Client: The target is a DUF806 family protein: MIELPVISVRKLIVAANFDWVDQGNIVTSVLPADIDESVTSILLRDASSEGLAMHGDNMPHALAARVEVQIFFKKDLDVNPLGCKLLAMNMLSQNGWLVDTDRPLSADPDTGQFTATFYVKKKIIY

The starting antibody Fv is: VH: EVQLVESGGGLVQPGGSLRLSCAASGFTFSWSSIHWVRQAPGKGLEWVAEFSRIIDKTYYADSVKGRFTISADTSKNTAYLQMNSLRAEDTAVYYCARTVYNFGPGPSGIGFDYWGQGTLVTVSS VL: DIQMTQSPSSLSASVGDRVTITCRASQSISNWLAWYQQKPGKAPKLLIYSASTLQSGVPSRFSGSRSGTDFTLTISSLQPEDFATYYCQQYVKSPYTFGQGTKVEIK

Predicted starting complex, target first:
Amino acid sequence: MIELPVISVRKLIVAANFDWVDQGNIVTSVLPADIDESVTSILLRDASSEGLAMHGDNMPHALAARVEVQIFFKKDLDVNPLGCKLLAMNMLSQNGWLVDTDRPLSADPDTGQFTATFYVKKKIIY
Amino acid sequence: EVQLVESGGGLVQPGGSLRLSCAASGFTFSWSSIHWVRQAPGKGLEWVAEFSRIIDKTYYADSVKGRFTISADTSKNTAYLQMNSLRAEDTAVYYCARTVYNFGPGPSGIGFDYWGQGTLVTVSS
Amino acid sequence: DIQMTQSPSSLSASVGDRVTITCRASQSISNWLAWYQQKPGKAPKLLIYSASTLQSGVPSRFSGSRSGTDFTLTISSLQPEDFATYYCQQYVKSPYTFGQGTKVEIK
């Protein structure tokens, strides 16, 4: 059975055991507005623009997977957000999920909460 | 070759202060955490503190929290442990040790793969 | 805090014996466990990480295994240089706690 890209990425992030985010706060099905700002969270969303890759016989042989990774840093920030982002990006890249798009850190102008967003991709052969 | 060399140990009275140094060679702190681990005479190993360079975060054992401060000077490739309000129970050999992030397949940490030789701190009247 | 309960606290063995040391975590630590060897007057030396992975340069007579929260270090045929104190350590989260140690002595 082909694993959902967001589940594959979540498993890698959990296995990395980053001490700045609890495993229960690495989620795939929560709206950004529902993120608890008192804890750091990682939200994973499917960002695939293509469902299937075609070959010369017009039969699909691959999935062009793309995952949006958003890190919502807790309001009482006690880590360097850029360092955490670099750790996550490097870990995913070394495990076959290449960084596709990288966005600058942003901060909510009202709350000051930092957010890191980047996209990773992998071609999944089936 | 990776090496860690501690210095700064000695005899100090209770309530006194001491600063330990951990000079690193053969690697840089970029993808490493530096730890302090102590061992009281005839006793086991006790983790004391960590500094993670990449995320700029420090961690402390409850027994030293508020009294000890870990820091680093990356230009000197050296970590420090500032110890204040010293107590007799802080008497120990203090080791620095490192761990690195391993991003290959499998687990991302490899434990404390290199240790210094230790420096003795004696807290006595 | 995660407690690491190590047993036995000491044992006596002869050269050539199979030696087994156990360590139990008070909660799940996955595979984030290391084993260290320490000789008198020396710093600890990493033997095993990730519960079962042998550190480079460590003899193959050393092995580690995991069953749930129970971890085992085995020395298949004890050598004279293996008389030392052994510690387990969890490194999943701070404080990175050690077991109390097991002293392996010559019989």

Consultant: All the structures and binding outcomes we discuss are computed predictions, not measurements.

Client: Numbering sequentially along each chain, the first variant is VH K57→R + VH Y101→F, in CDR-H2 and CDR-H3. What do the old residues touch?

Consultant: That is unknown, because the starting design has no reliable placement on the target. The pair is predicted to destabilize the complex, so the start remains the working design. The variant's placement is uncertain too, and the two effects cannot be separated.

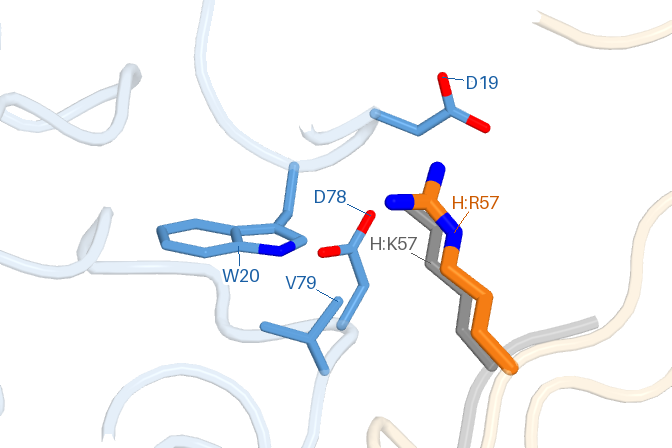
VH K57→R near target D19, W20, D78 and V79, with the old side chain gray, the new one orange and target residues blue, as in all close-ups. The close-ups each come from a single predicted structure, whose polar contacts are dashed; the text counts only contacts that most of the models share.

Client: What about VH I54→T, in CDR-H2?

Consultant: I54 likewise has no contacts to trust. Threonine is predicted to destabilize the complex and is not kept. It is smaller and more polar, but with the pose still unsettled, no specific interaction explains the result.

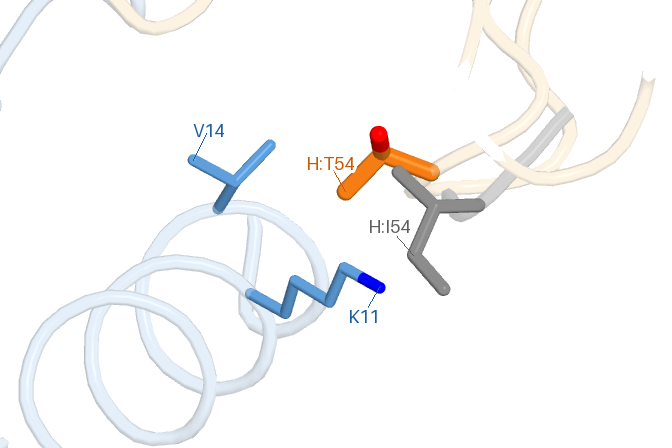
VH I54→T near target K11 and V14, with the old binder laid onto the new pose.

Client: And VH D56→V, in the same loop?

Consultant: The partners of D56 are unclear at this stage. Trading its negative charge for a hydrophobic branch is predicted to destabilize the complex. No dependable pose emerges to show why, and aspartate stays.

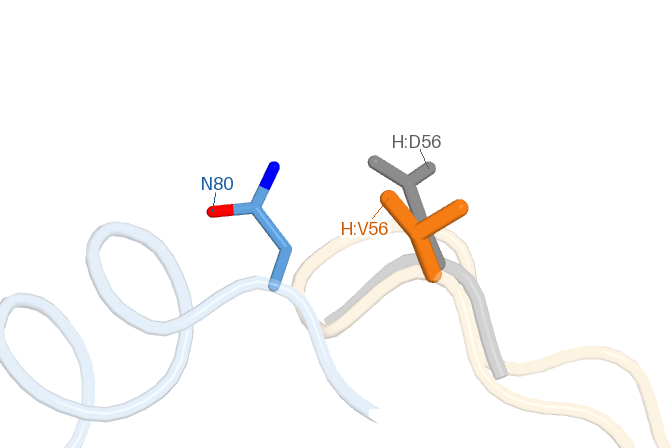
VH D56→V beside target N80.

Client: How does VH F103→V fare, in CDR-H3?

Consultant: The ring has no established contacts, and the prediction is that valine destabilizes the complex. It offers much less hydrophobic surface, though the uncertain pose prevents tying that to any target residue. The working design is unchanged.

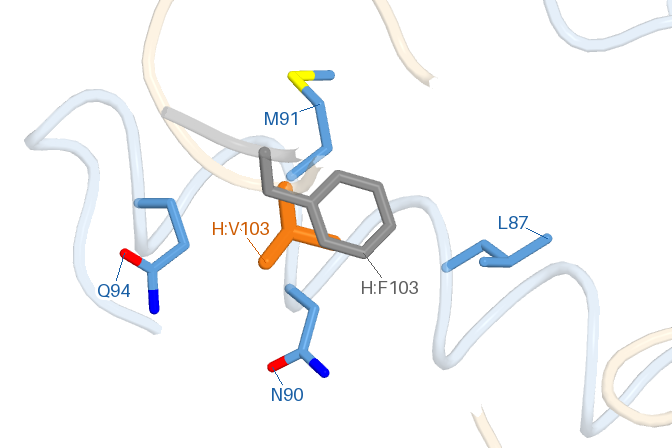
VH F103→V near target L87, N90, M91 and Q94.

Client: What about VH F103→I instead?

Consultant: This replaces the same unplaced ring and is also predicted to destabilize the complex, again without a trustworthy pose. F103 stays. Both branched side chains fall short, which suggests that the position needs size or aromatic shape as well as hydrophobicity.

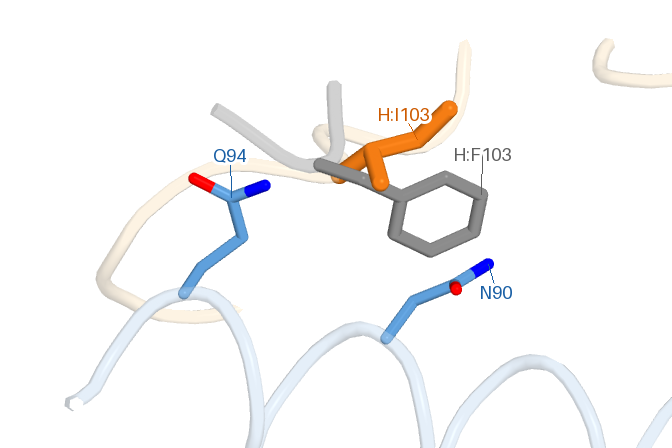
VH F103→I near target N90 and Q94, with the old binder laid onto the new pose.

Client: Next is VH Y59→R, in CDR-H2.

Consultant: Y59 has no reliable partner. Arginine is predicted to stabilize the complex, and this variant becomes the working design. The antibody now has a credible pose, in which R59 forms a salt bridge with D19, in a target loop, and hydrogen-bonds to that residue's backbone. Pairing opposite charges probably supplies an anchor that neutral tyrosine cannot.

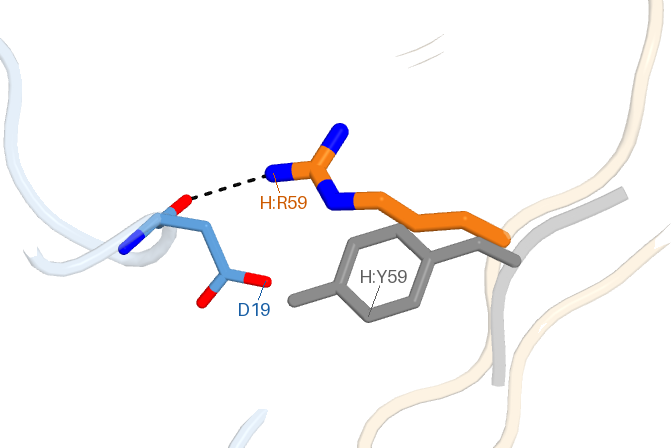
VH Y59→R beside target D19.

Client: With that in place, what does VH I54→H do?

Consultant: I54 now rests against G83 and L87 on a target helix. Histidine is predicted to destabilize the complex severely, so isoleucine stays. The pose becomes unreliable again. Glycine and leucine present a largely nonpolar patch, which likely suits isoleucine better than a polar ring. The earlier threonine result fits that reading.

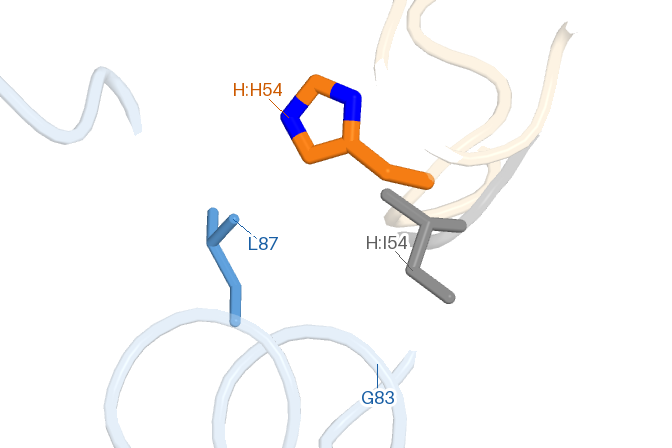
VH I54→H near target G83 and L87.

Client: What happens with VH S52→N + VL W32→Y?

Consultant: S52, in CDR-H2, makes no consistent contact, while W32, in CDR-L1, lies against target N17. Together the replacements are predicted to stabilize the complex, and both enter the working design. N52 only grazes target D19. Y32 keeps the N17 contact and adds a hydrogen bond to the backbone of target A15, while VH S108 gains a backbone-to-backbone hydrogen bond with target A16. A closer fit around this helix end may help, but neither replacement can be credited alone.

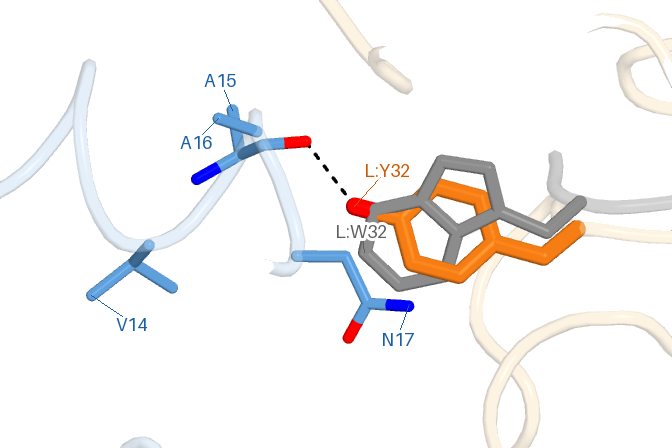
VL W32→Y near target V14, A15, A16 and N17.

Client: Then VL Y32→I, at the same position?

Consultant: Y32 brings its hydrogen bond to target A15 and its packing against N17. A more stable complex is predicted with isoleucine, which is carried forward. I32 still meets N17 but loses the hydrogen bond, so neither that bond nor an aromatic ring appears necessary. A compact side chain may fit more easily, although the contacts do not explain the gain.

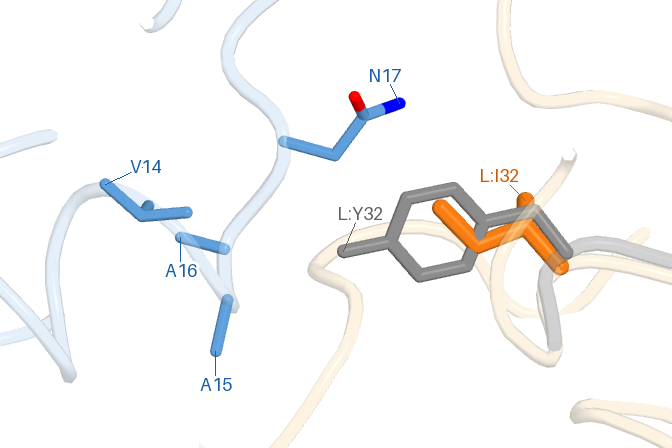
VL Y32→I near target V14, A15, A16 and N17.

Client: What about VH G104→S, in CDR-H3?

Consultant: G104 just brushes target N95. Serine is predicted to stabilize the complex and joins the working design. Its backbone hydrogen-bonds to target Q94, as does that of VH F103. F103 also gains packing against target F18, and VH P107 against target L12. In exchange, VH I55 loses target W20, and VH S108 loses its hydrogen bonds to target A16. Since the new bonds use the antibody's backbone, I infer that replacing flexible glycine helps settle the loop in a better shape.

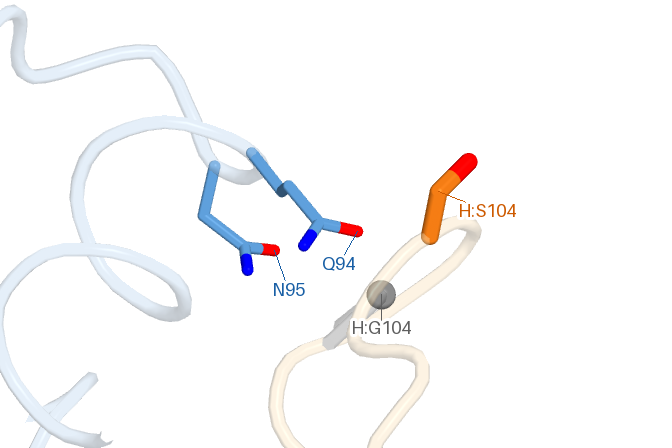
VH G104→S near target Q94 and N95.

Client: How does VH I55→T + VH S104→K compare?

Consultant: I55, in CDR-H2, packs against target V79, G83 and C84 and shares a backbone-to-backbone hydrogen bond with N80. S104 has its backbone bond to target Q94. This combination is predicted to destabilize the complex, and neither replacement is kept. Both backbone bonds survive, but T55 retains only the C84 packing. Reduced hydrophobic coverage is a plausible cause, though a cost from lysine cannot be excluded.

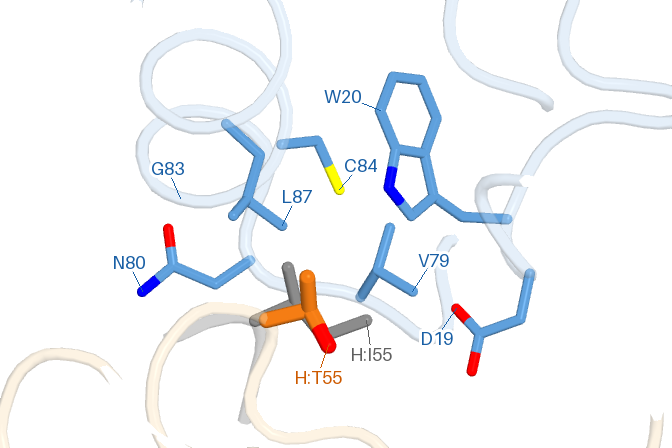
VH I55→T near target D19, W20, V79, N80, G83, C84 and L87.

Client: And VH D56→G?

Consultant: In the working design, D56 lies against target N80 and hydrogen-bonds to it. With glycine, the prediction is a destabilized complex, so aspartate remains. G56 hardly reaches N80, and neighboring VH I55 shifts from target V79 and G83 to W20. Aspartate may help shape the loop that presents I55, which could also account for the earlier valine result.

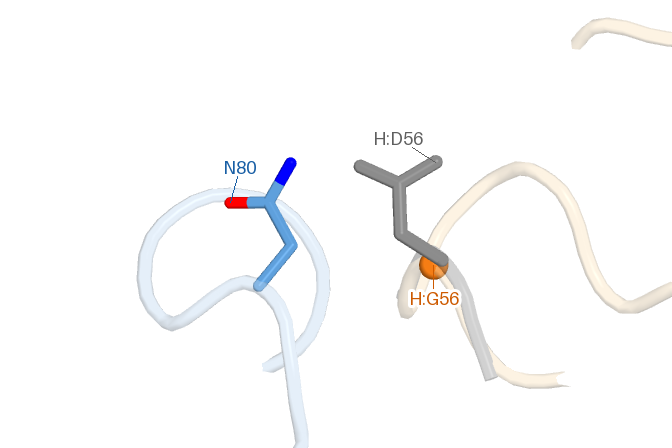
VH D56→G beside target N80.

Client: What does VH P107→M do, in CDR-H3?

Consultant: P107 nestles among the target's helical residues L12, A15, A16 and M91. Methionine is predicted to destabilize the complex and is dropped. It makes only a glancing contact with A15. VH F103 picks up target A16, but VH W31 loses target L86. Proline's compact, rigid ring probably both fills this spot and holds the loop's shape, which a long, flexible chain does less well.

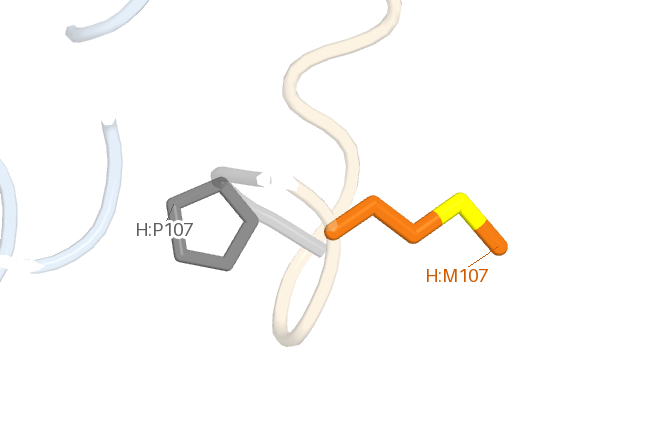
VH P107→M, with the old binder laid onto the new pose and no target residue close enough to draw.

Client: What about VH R53→L, in CDR-H2?

Consultant: R53 has no lasting contact with the target. The replacement is predicted to stabilize the complex, giving a new working design. L53 has no lasting contact either, and VH D56 loses its packing and hydrogen bond with target N80, so that interaction seems dispensable. The contacts leave the gain unexplained, and any effect through loop shape or charge is conjecture.

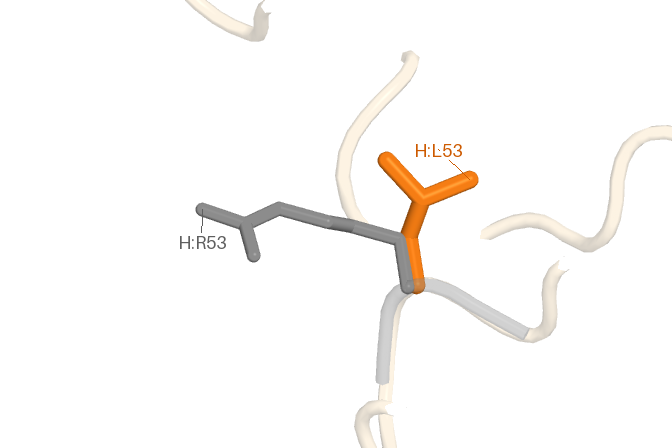
VH R53→L, with no target residue close enough to draw.

Client: Suppose VH R59→Y restores the original residue, now that its surroundings have changed?

Consultant: R59 holds target D19 through packing, a salt bridge and a hydrogen bond to its backbone. The reversal is predicted to destabilize the complex sharply, and arginine stays. With tyrosine there is no longer a dependable pose. The other accumulated replacements apparently cannot make up for losing this anchor.

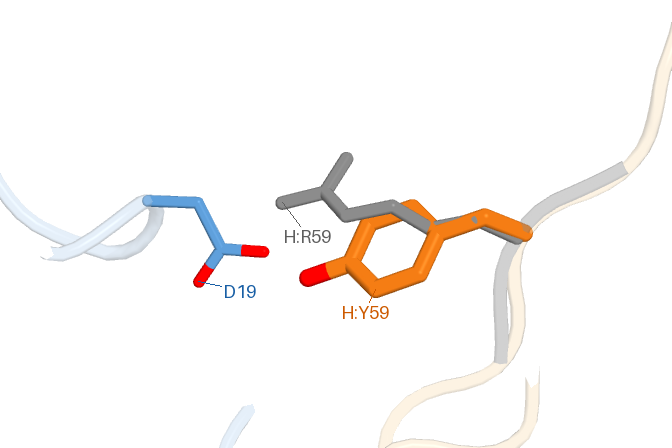
VH R59→Y beside target D19, with the variant laid onto the earlier design's pose.

Client: And VH R59→K?

Consultant: The same contacts with target D19 are at stake. Lysine is predicted to leave the stability of the complex about unchanged, so the working design keeps arginine. K59 preserves the packing and salt bridge without the hydrogen bond to the backbone. Taken with the tyrosine result, this points to positive charge as the main requirement.

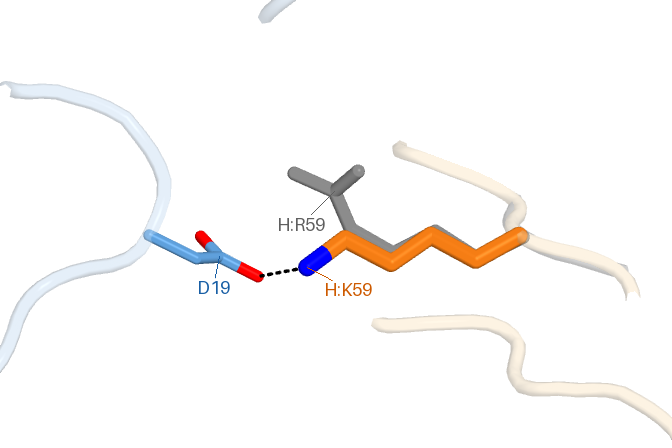
VH R59→K beside target D19.

Client: Which design comes out best overall?

Consultant: The one carrying VH S52→N + VH R53→L + VH Y59→R + VH G104→S + VL W32→I. It is predicted to form a far more stable complex than the start, and its interface is modelled with confidence.

Its sequence is: VH: EVQLVESGGGLVQPGGSLRLSCAASGFTFSWSSIHWVRQAPGKGLEWVAEFNLIIDKTRYADSVKGRFTISADTSKNTAYLQMNSLRAEDTAVYYCARTVYNFSPGPSGIGFDYWGQGTLVTVSS VL: DIQMTQSPSSLSASVGDRVTITCRASQSISNILAWYQQKPGKAPKLLIYSASTLQSGVPSRFSGSRSGTDFTLTISSLQPEDFATYYCQQYVKSPYTFGQGTKVEIK

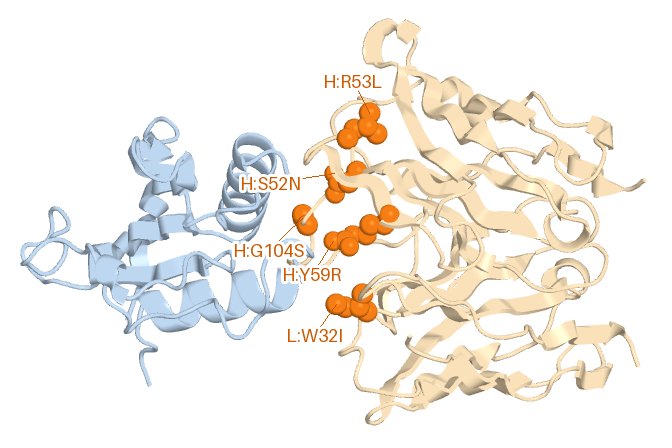
The whole final complex, with the target pale blue, the binder pale orange and side chains that differ from the start as orange spheres.

Client: So what does this target want from a binder?

Consultant: The predictions favor a positive side chain at VH 59, arginine or lysine, paired with target D19. VH K57 forms another salt bridge, with target D78, though it is never varied alone. VH E50 sits near the like-charged D19, a possible liability that remains untested.

They also favor hydrophobic coverage of the target helix from G83 to N95. VH I54 meets G83 and L87, and VH I55 covers G83 and C84 along with loop residues W20 and V79. VH W31 and Y101 also lie against L87. The ring of VH F103 spans target F18, L87, M91 and Q94, while its backbone hydrogen-bonds to Q94 and N95. Beside it, serine is preferred to glycine at VH 104, and compact VH P107 fits among target L12, A15, A16, M91 and N95.

Around target N17, isoleucine is preferred to tyrosine at VL 32, and the backbone of VL V92 supplies a hydrogen bond. Leucine is favored over arginine at VH 53, for unclear reasons.

The predictions argue against tyrosine at VH 59, polar replacements at VH 54, valine or glycine at VH 56, smaller branched residues at VH 103 and methionine at VH 107. Threonine at VH 55 is suspect too, although it appears only alongside another replacement.